The most distinctive residue at this site on the ABM domain-containing protein was an arginine on one of its helices, held in the starting model between an aspartate and a glutamate of an antibody Fv. All structures and binding outcomes here are computational predictions, and none comes from an assay.

Target sequence: MYLVVFRNRKRADIDSAAYAADADRMDELARAQPGFLSFKSYVADDGEVIALSEWADEAAALAWRRVAEHAEVQAKGRRDYYESYTLFAGTPGRVHRFPSEPTDGAEPADRAEPC

Starting Fv: VH: DVQLQESGPSLVKPSQTLSLTCSVTGDVMSNSQWSWIRKFPGNRLEYMGYVQYNGEIKYNPSLKSRISITRDTSKNQYYLDLNSVTTEDTATYYCANNGGLYWGQGTLVTVSA VL: DIVLTQSPATLSVTPGNSVSLSCRASQSVLIALHWYQQKSHESPRLLIKYADELHSGIPSRFSGSGSGTDFTLSINSVETEDFGMYFCQQAVKFPFTFGGGTKLEIK

The predicted pose of the binder on its target:
Amino acid sequence: MYLVVFRNRKRADIDSAAYAADADRMDELARAQPGFLSFKSYVADDGEVIALSEWADEAAALAWRRVAEHAEVQAKGRRDYYESYTLFAGTPGRVHRFPSEPTDGAEPADRAEPC
Amino acid sequence: DVQLQESGPSLVKPSQTLSLTCSVTGDVMSNSQWSWIRKFPGNRLEYMGYVQYNGEIKYNPSLKSRISITRDTSKNQYYLDLNSVTTEDTATYYCANNGGLYWGQGTLVTVSA
Amino acid sequence: DIVLTQSPATLSVTPGNSVSLSCRASQSVLIALHWYQQKSHESPRLLIKYADELHSGIPSRFSGSGSGTDFTLSINSVETEDFGMYFCQQAVKFPFTFGGGTKLEIK
Repeated sequence: MYLVVFRNRKRADIDSAAYAADADRMDELARAQPGFLSFKSYVADDGEVIALSEWADEAAALAWRRVAEHAEVQAKGRRDYYESYTLFAGTPGRVHRFPSEPTDGAEPADRAEPC
Repeated sequence: DVQLQESGPSLVKPSQTLSLTCSVTGDVMSNSQWSWIRKFPGNRLEYMGYVQYNGEIKYNPSLKSRISITRDTSKNQYYLDLNSVTTEDTATYYCANNGGLYWGQGTLVTVSA
Repeated sequence: DIVLTQSPATLSVTPGNSVSLSCRASQSVLIALHWYQQKSHESPRLLIKYADELHSGIPSRFSGSGSGTDFTLSINSVETEDFGMYFCQQAVKFPFTFGGGTKLEIK
């Protein structure tokens, strides 16, 4: 799994309806790409946004970036929406889920029942 | 790494349900999208539909409510059911993964009386 | 649906010569255009992904170019093993449609 986090603040004077339409289109496009796992964005009370995407591997995330950059050139770049941003990308060192999902036919190394 | 193999009947009668299985071996953690694609006589390819790793499903509107794609992750198997078949559904059926990185060998299904 | 038009339908070539295959989309597919080879009685094999990225294990005599609506697959110095069908596929808008194919055959 490869994680991409886009932390951003939008400019105060942007066209919010145009931004929302562009964001929806990019979301649909990302879901069409090989290796896409999930996407969700979060808005803080002060307006800062975290956009979180999960990809099968780094190659899938890089291919998505190429597609997304080309989409911005075709539709004229929309990077003017943001006052500031930071992109974090990498393979998580540890992943823990609750509740746990069943394995795909593999048994855990330790079956701690009662474990 | 990933290997795919289609299995099922090679002959189906009109109005019946065509049911195929895709058996998957190898590293399943790299798999994000599982799809069915068919090739008609005359070399026309049709993307039938997919299931994503997260369970999201999409079906080609040309197949409407006739198609069902399901999976059993405990068996590493993906399934195609195509209801109410006609002779126009005669094709070679492939399972494929991740935008065509891996393809099965294909299975010819003939629909005839 | 996005229509992909491949030309020519058939391309006859003497081994050692170079060829180019065309794929045109009815609307922009950005760079999300993939090329496949299919030989008789075989499954499709991915050659080029995202218009110009050579897939692992594919000989360097294959290359791809284009963006938007016009795409080209080039084979430099065709070898006898290259004869067969070639398909393009778009991966921008579901359903992910294919072109009608180009048959590459020996002259």

Numbering is sequential along each chain. That arginine, target R66, formed salt bridges with light-chain D52 and E53, while light-chain L30, I31, Y50, V92 and F96 covered helical surface around target L29, A32, V67 and H70. Heavy-chain S32, Q52 and N54 hydrogen-bonded to the target's backbone, and heavy-chain E56 paired with target R31. This design was the first lead.

## Mutant 1

With light-chain L30I and I31F, affinity was estimated to be far lower than the current lead's. In CDR-L1, the leucine had rested on target L29, H70 and A71, and the isoleucine on target R66, V67 and H70. The mutant could not be placed reliably. Both replacements are hydrophobic, so altered branching or bulk may have spoiled the fit.

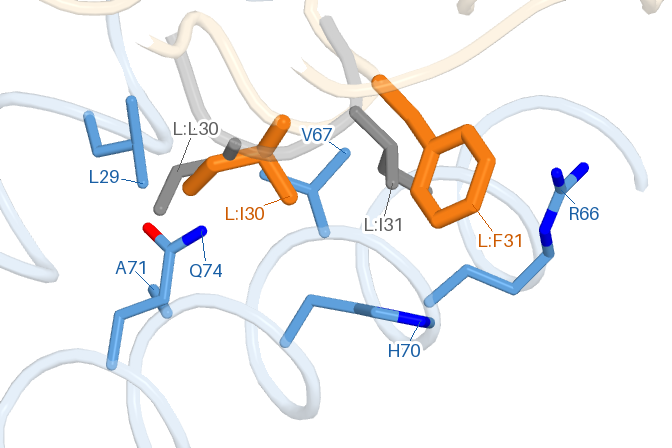
Light-chain L30I and I31F, with old side chains gray, new ones orange and target residues blue, including L29, R66, V67 and H70. The close-ups each come from a single predicted structure, whose polar contacts are dashed; the description keeps to bonds found in a majority of the models.

## Mutant 2

Next to the current lead, the mutant with heavy-chain V28Y and light-chain E53Y was predicted to bind worse. The valine had no stable target contact, whereas the glutamate had paired with target R66. Losing that charge is a plausible cause, though no dependable pose emerged to support it.

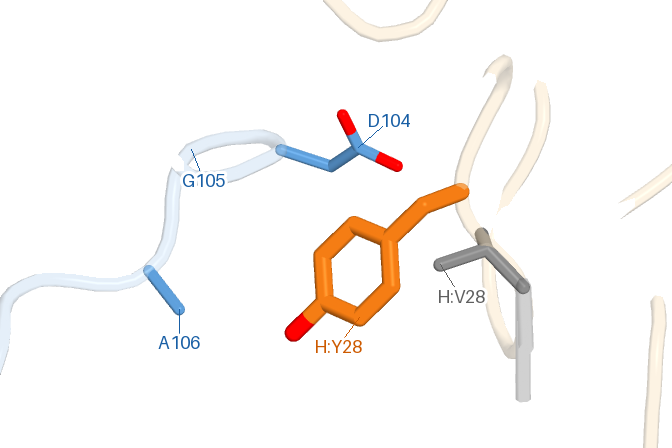
Heavy-chain V28Y, laid onto the earlier design's pose, with target D104, G105 and A106.

## Mutant 3

Once heavy-chain S32M and light-chain I31D were made, the Fv was expected to bind far worse. The serine had hydrogen-bonded to the backbone of target G35, which a methionine side chain cannot do in the same way. Aspartate might seem a partner for target R66, but it removed the hydrocarbon that had also covered target V67 and H70. The new binding geometry was uncertain.

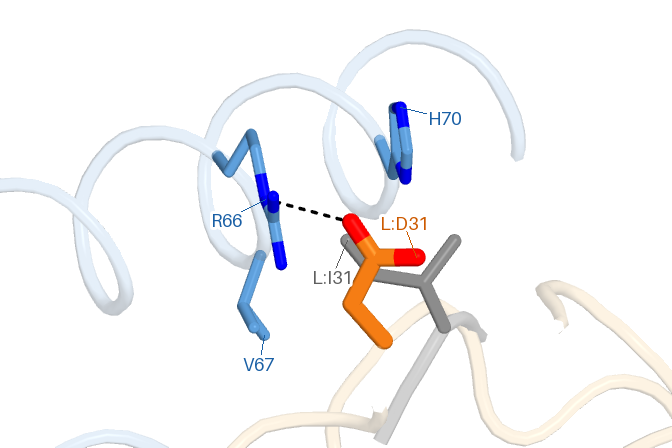
Light-chain I31D with target R66, V67 and H70.

## Mutant 4

Heavy-chain S32R with light-chain E53Y left the current lead as the better predicted binder. Arginine may have been too large for the serine's place against target G35 and L37, and tyrosine could not keep the salt bridge to target R66. No trustworthy pose was found, and either edit could have been responsible.

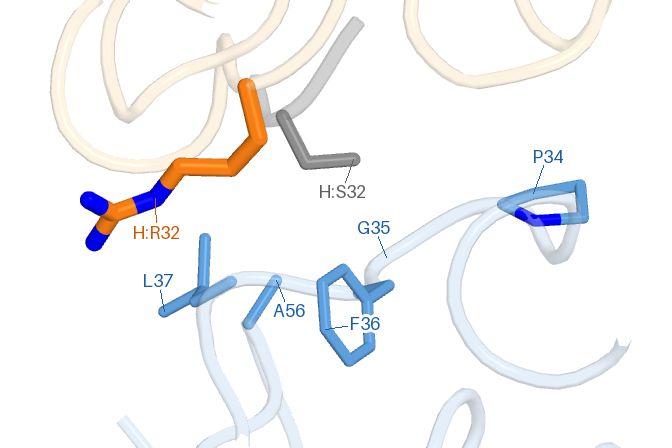
Heavy-chain S32R, laid onto the earlier design's pose, with target P34, G35 and L37.

## Mutant 5

Heavy-chain S32V and light-chain I31Y were modeled together and appeared to impair binding severely. Valine lacks the hydroxyl that had reached target G35, and tyrosine put a broad ring where isoleucine had met target R66, V67 and H70. The pose was unresolved. Aromatic and acidic replacements of light-chain I31 had now all accompanied large losses, suggesting that its aliphatic shape mattered.

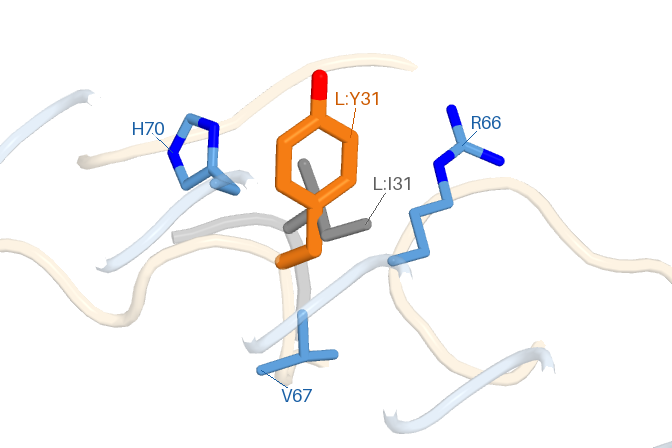
Light-chain I31Y with target R66, V67 and H70.

## Mutant 6

Heavy-chain N54S with light-chain A91F yielded an Fv predicted to grip the target far more firmly. In CDR-L3, the alanine had only grazed target A32 and Q33. The phenylalanine lay against target P34, its backbone hydrogen-bonded to target Q33, and the pose shifted.

Aromatic rings pack well against proline, which may explain the gain. In CDR-H2, meanwhile, the asparagine's hydrogen bond to the backbone of target L37 gave way to a faint touch from serine. Both edits were carried forward into the current lead.

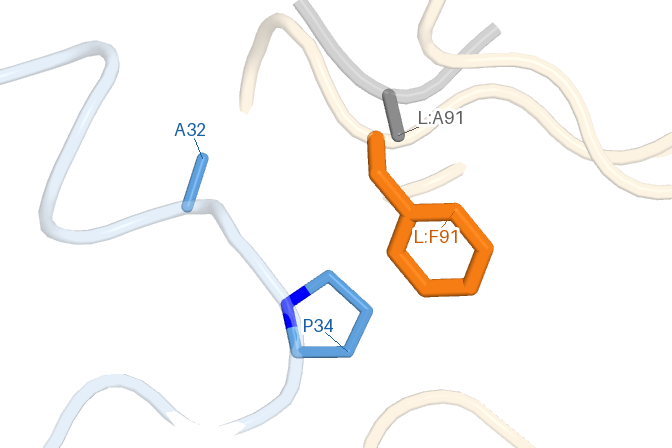
Light-chain A91F with target A32 and P34.

## Mutant 7

For heavy-chain G55S plus G99A, estimated affinity was close to the current lead's. The serine brushed target P102 and T103, and the alanine turned glycine's marginal contact with target P34 into packing. Heavy-chain Q52 and S54 also gained hydrogen bonds to the backbone of target L37. The added contacts brought no clear benefit, and neither edit was kept.

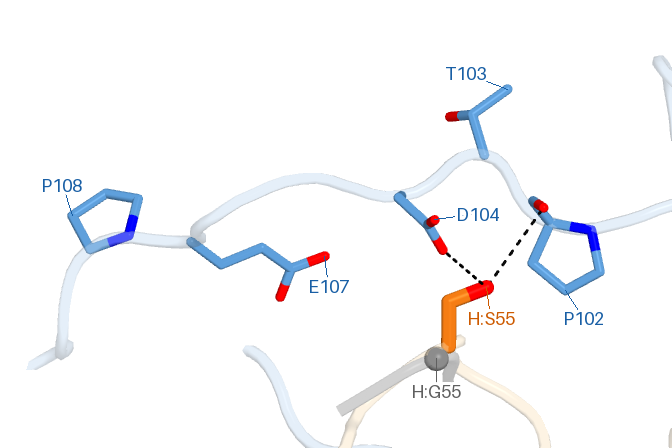
Heavy-chain G55S with target P102, T103 and D104.

## Mutant 8

Compared with the current lead, the light-chain A32S and V92D mutant bound worse in the prediction. The serine, like the alanine, hardly reached the target. The aspartate traded valine's packing on target L29 for a salt bridge with target R25, while light-chain F91 exchanged its hydrogen bond to target Q33 for packing. The new ion pair perhaps did not repay those losses.

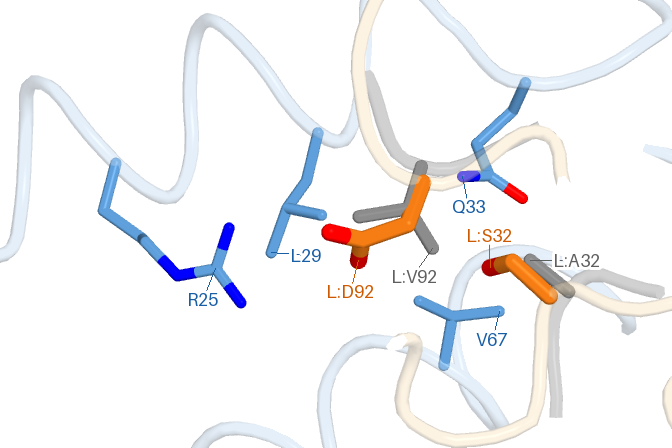
Light-chain V92D and A32S with target R25, L29, Q33 and V67.

## Mutant 9

With heavy-chain S30R and light-chain F91A in place, binding was expected to be far worse. Alanine kept the backbone hydrogen bond to target Q33 but lost the packing on target P34, and the pose moved. The arginine, replacing a serine with no stable contact, lay against the like-charged target R97. Both ring loss and repulsion could have contributed.

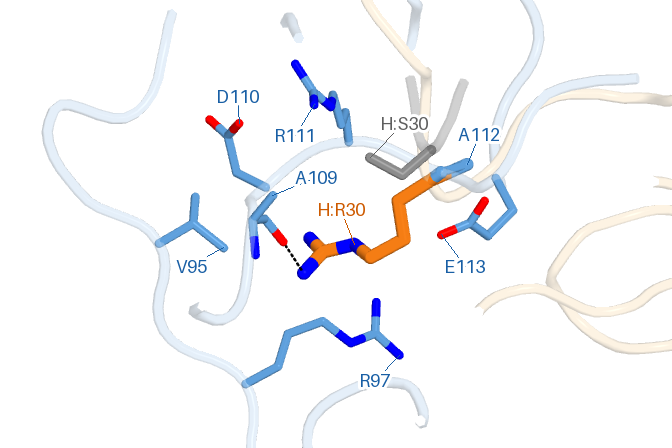
Heavy-chain S30R with target residues including V95 and R97.

## Mutant 10

Heavy-chain I57S with light-chain F91M matched the current lead in predicted binding. Neither heavy-chain residue made a lasting target contact. Methionine preserved both the packing on target P34 and the backbone hydrogen bond to target Q33, suggesting that a large nonpolar side chain could serve without being aromatic. The lead stayed unchanged.

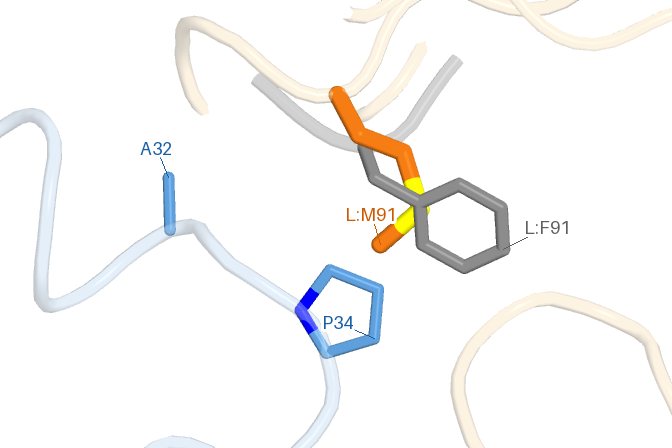
Light-chain F91M with target A32 and P34.

## Mutant 11

Modeling heavy-chain G55Y with light-chain V92I indicated weaker binding. The new tyrosine and heavy-chain Y53 both picked up packing on target P102. Isoleucine still met target L29, as valine had, but light-chain L30 lost its contact there. The extra carbon may have crowded a patch that the two light-chain loops shared.

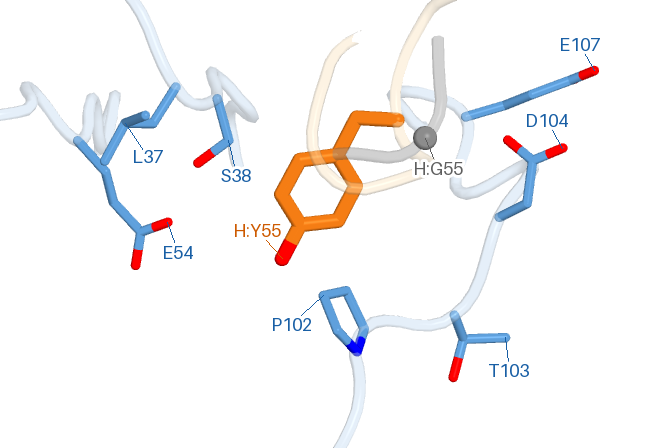
Heavy-chain G55Y with target residues including L37, P102 and T103.

## Mutant 12

Heavy-chain G55F and G99W gave an Fv computed to hold the target about as firmly as the current lead. Phenylalanine reached target P102. In CDR-H3, where glycine had only skimmed target P34, tryptophan spread across target P34, G35, L37 and A56, and light-chain Y50 also gained contact with that proline. The contacts do not explain why so much packing gave no advantage. Neither edit was retained.

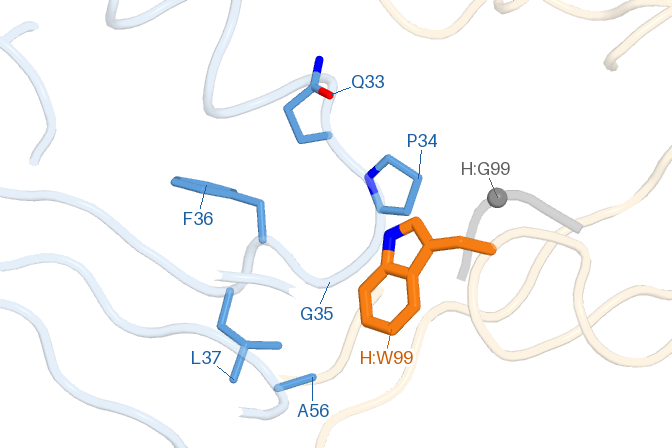
Heavy-chain G99W with target P34, G35, L37 and A56.

## Mutant 13

The affinity of the light-chain A32E and F91D mutant was estimated to be far below the current lead's. The alanine had sat at the edge of target Q33, and the phenylalanine had covered target P34. No reliable pose remained. Carboxylates are costly to strip of water, and these uncharged target residues probably offered little in return.

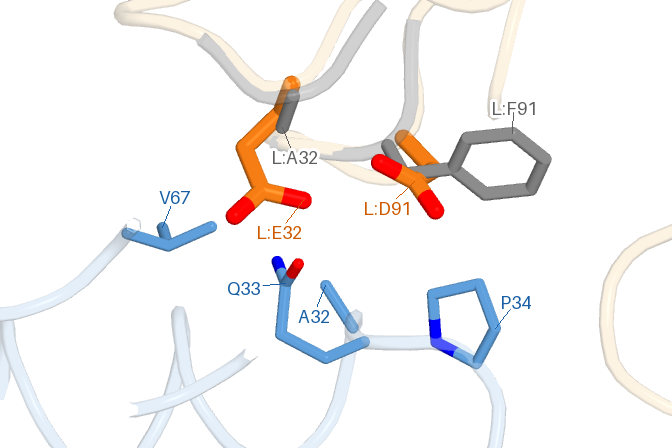
Light-chain F91D and A32E, laid onto the earlier design's pose, with target A32, Q33, P34 and V67.

## Mutant 14

Against the current lead, heavy-chain S54D with light-chain F91A was predicted to bind far worse. The pose shifted, and the aspartate, replacing a serine that barely reached target L37, formed a salt bridge with target R31. Heavy-chain K58 paired with target E28, and new hydrogen bonds appeared. However, light-chain position 91 again lost target P34, and heavy-chain Y53 lost target L37. The polar gains apparently could not replace that packing.

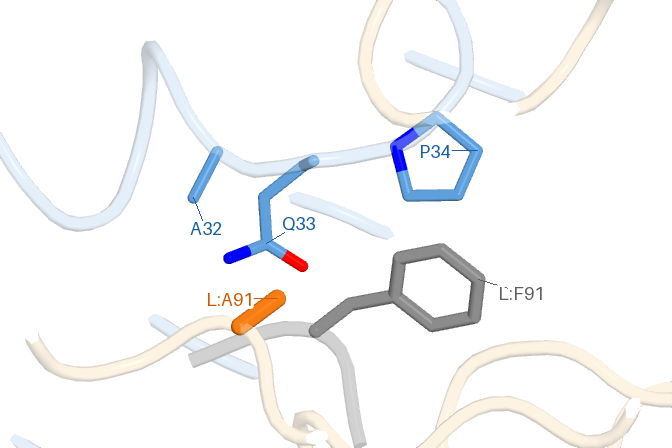
Light-chain F91A with target A32, Q33 and P34.

## Mutant 15

After heavy-chain E56W and N98L, the Fv was expected to bind about equally well. Tryptophan gave up the glutamate's salt bridge to target R31 and merely brushed target E107. Leucine, like asparagine, stayed at the fringe of target P34 and G35. That salt bridge therefore seemed dispensable, but the edits were not adopted.

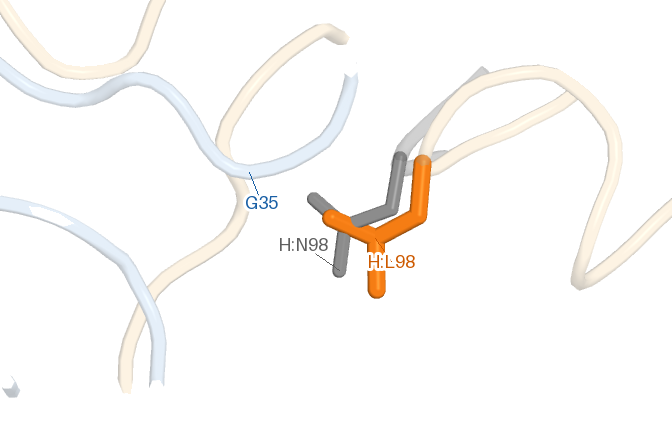
Heavy-chain N98L with target G35.

## Mutant 16

With heavy-chain N31Y and L101E, the current lead was outperformed in predicted binding. In CDR-H1, the asparagine had only lightly touched target M1, L37 and A56. Tyrosine packed against target M1, L37 and R97 and hydrogen-bonded to that arginine, a mixed surface that suits a ring with a polar tip.

Heavy-chain position 101 had no stable target contact before or after, so the tyrosine is the likelier contributor, although it was not tested alone. Both edits went into the current lead.

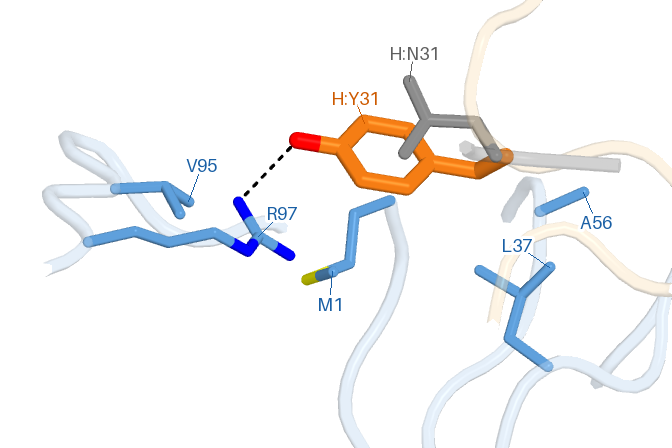
Heavy-chain N31Y with target M1, L37, A56, V95 and R97.

## Mutant 17

Light-chain S28Q and V92L, modeled together, appeared to weaken binding greatly. Glutamine, like serine, scarcely met target Q74. Leucine kept valine's contact with target L29, but the pose moved, light-chain L30 lost that same residue, and light-chain F91 lost its hydrogen bond to target Q33. Despite contacts gained elsewhere, this resembled the crowding suspected with light-chain V92I.

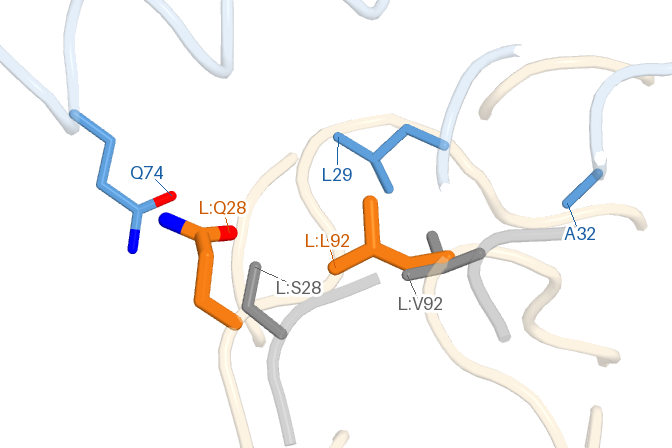
Light-chain V92L and S28Q with target L29, A32 and Q74.

## Mutant 18

Heavy-chain Y53G with light-chain V92R produced an Fv predicted to grip less firmly than the current lead. Glycine removed a slight contact with target R97 and may have loosened CDR-H2. Arginine still lay on target L29, but a long, charged side chain probably suited that leucine less than valine did. The contacts alone did not settle the cause.

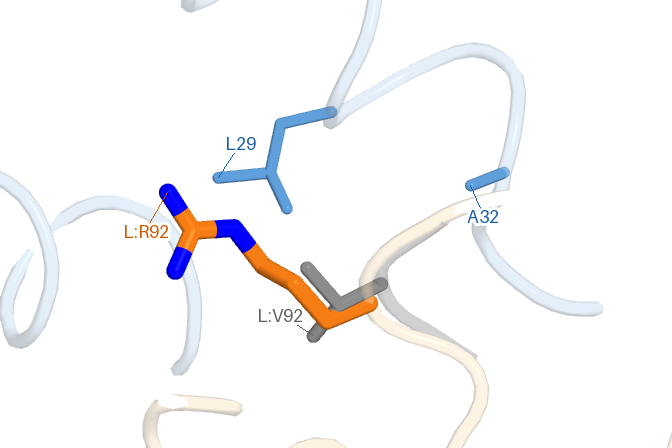
Light-chain V92R with target L29 and A32.

## The resulting design

The best design overall was mutant 16, carrying heavy-chain N31Y, N54S and L101E with light-chain A91F. It was predicted to bind far better than the starting Fv, with moderate confidence in its modeled interface.

Final Fv: VH: DVQLQESGPSLVKPSQTLSLTCSVTGDVMSYSQWSWIRKFPGNRLEYMGYVQYSGEIKYNPSLKSRISITRDTSKNQYYLDLNSVTTEDTATYYCANNGGEYWGQGTLVTVSA VL: DIVLTQSPATLSVTPGNSVSLSCRASQSVLIALHWYQQKSHESPRLLIKYADELHSGIPSRFSGSGSGTDFTLSINSVETEDFGMYFCQQFVKFPFTFGGGTKLEIK

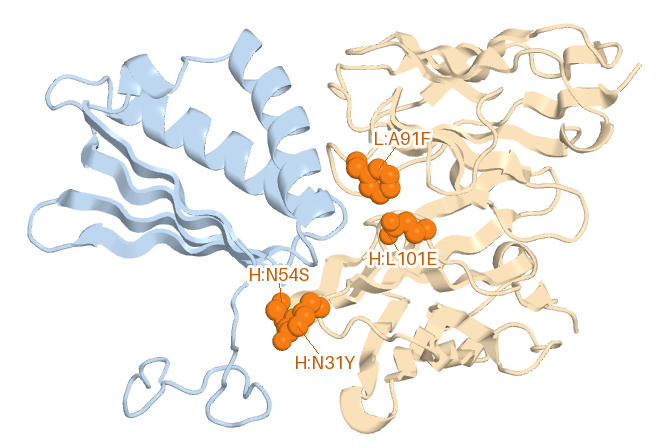
The whole final complex, with the target pale blue, the binder pale orange and side chains that differ from the start as orange spheres.

## What this target wants

Every mutant carried paired edits, so preferences at single positions are inferences. The predictions most clearly favored a large nonpolar side chain at light-chain 91 against target P34: phenylalanine or methionine served, while alanine or aspartate accompanied large losses. They also favored tyrosine at heavy-chain 31, against target M1, L37 and R97.

On the helices, the predictions favored keeping aliphatic light-chain L30 and I31, compact light-chain V92 at target L29, and acidic light-chain E53 at target R66. Light-chain Y50, D52 and F96 also carried the interface but were never varied.

The changes to avoid were larger or charged residues at light-chain 92, aromatic or acidic ones at light-chain 31, bulkier replacements for heavy-chain S32, and possibly positive charge beside target R97. Extra contacts from heavy-chain 55 and 99 brought no predicted gain, and new salt bridges did not rescue mutants that had given up nonpolar packing on target L29 or P34.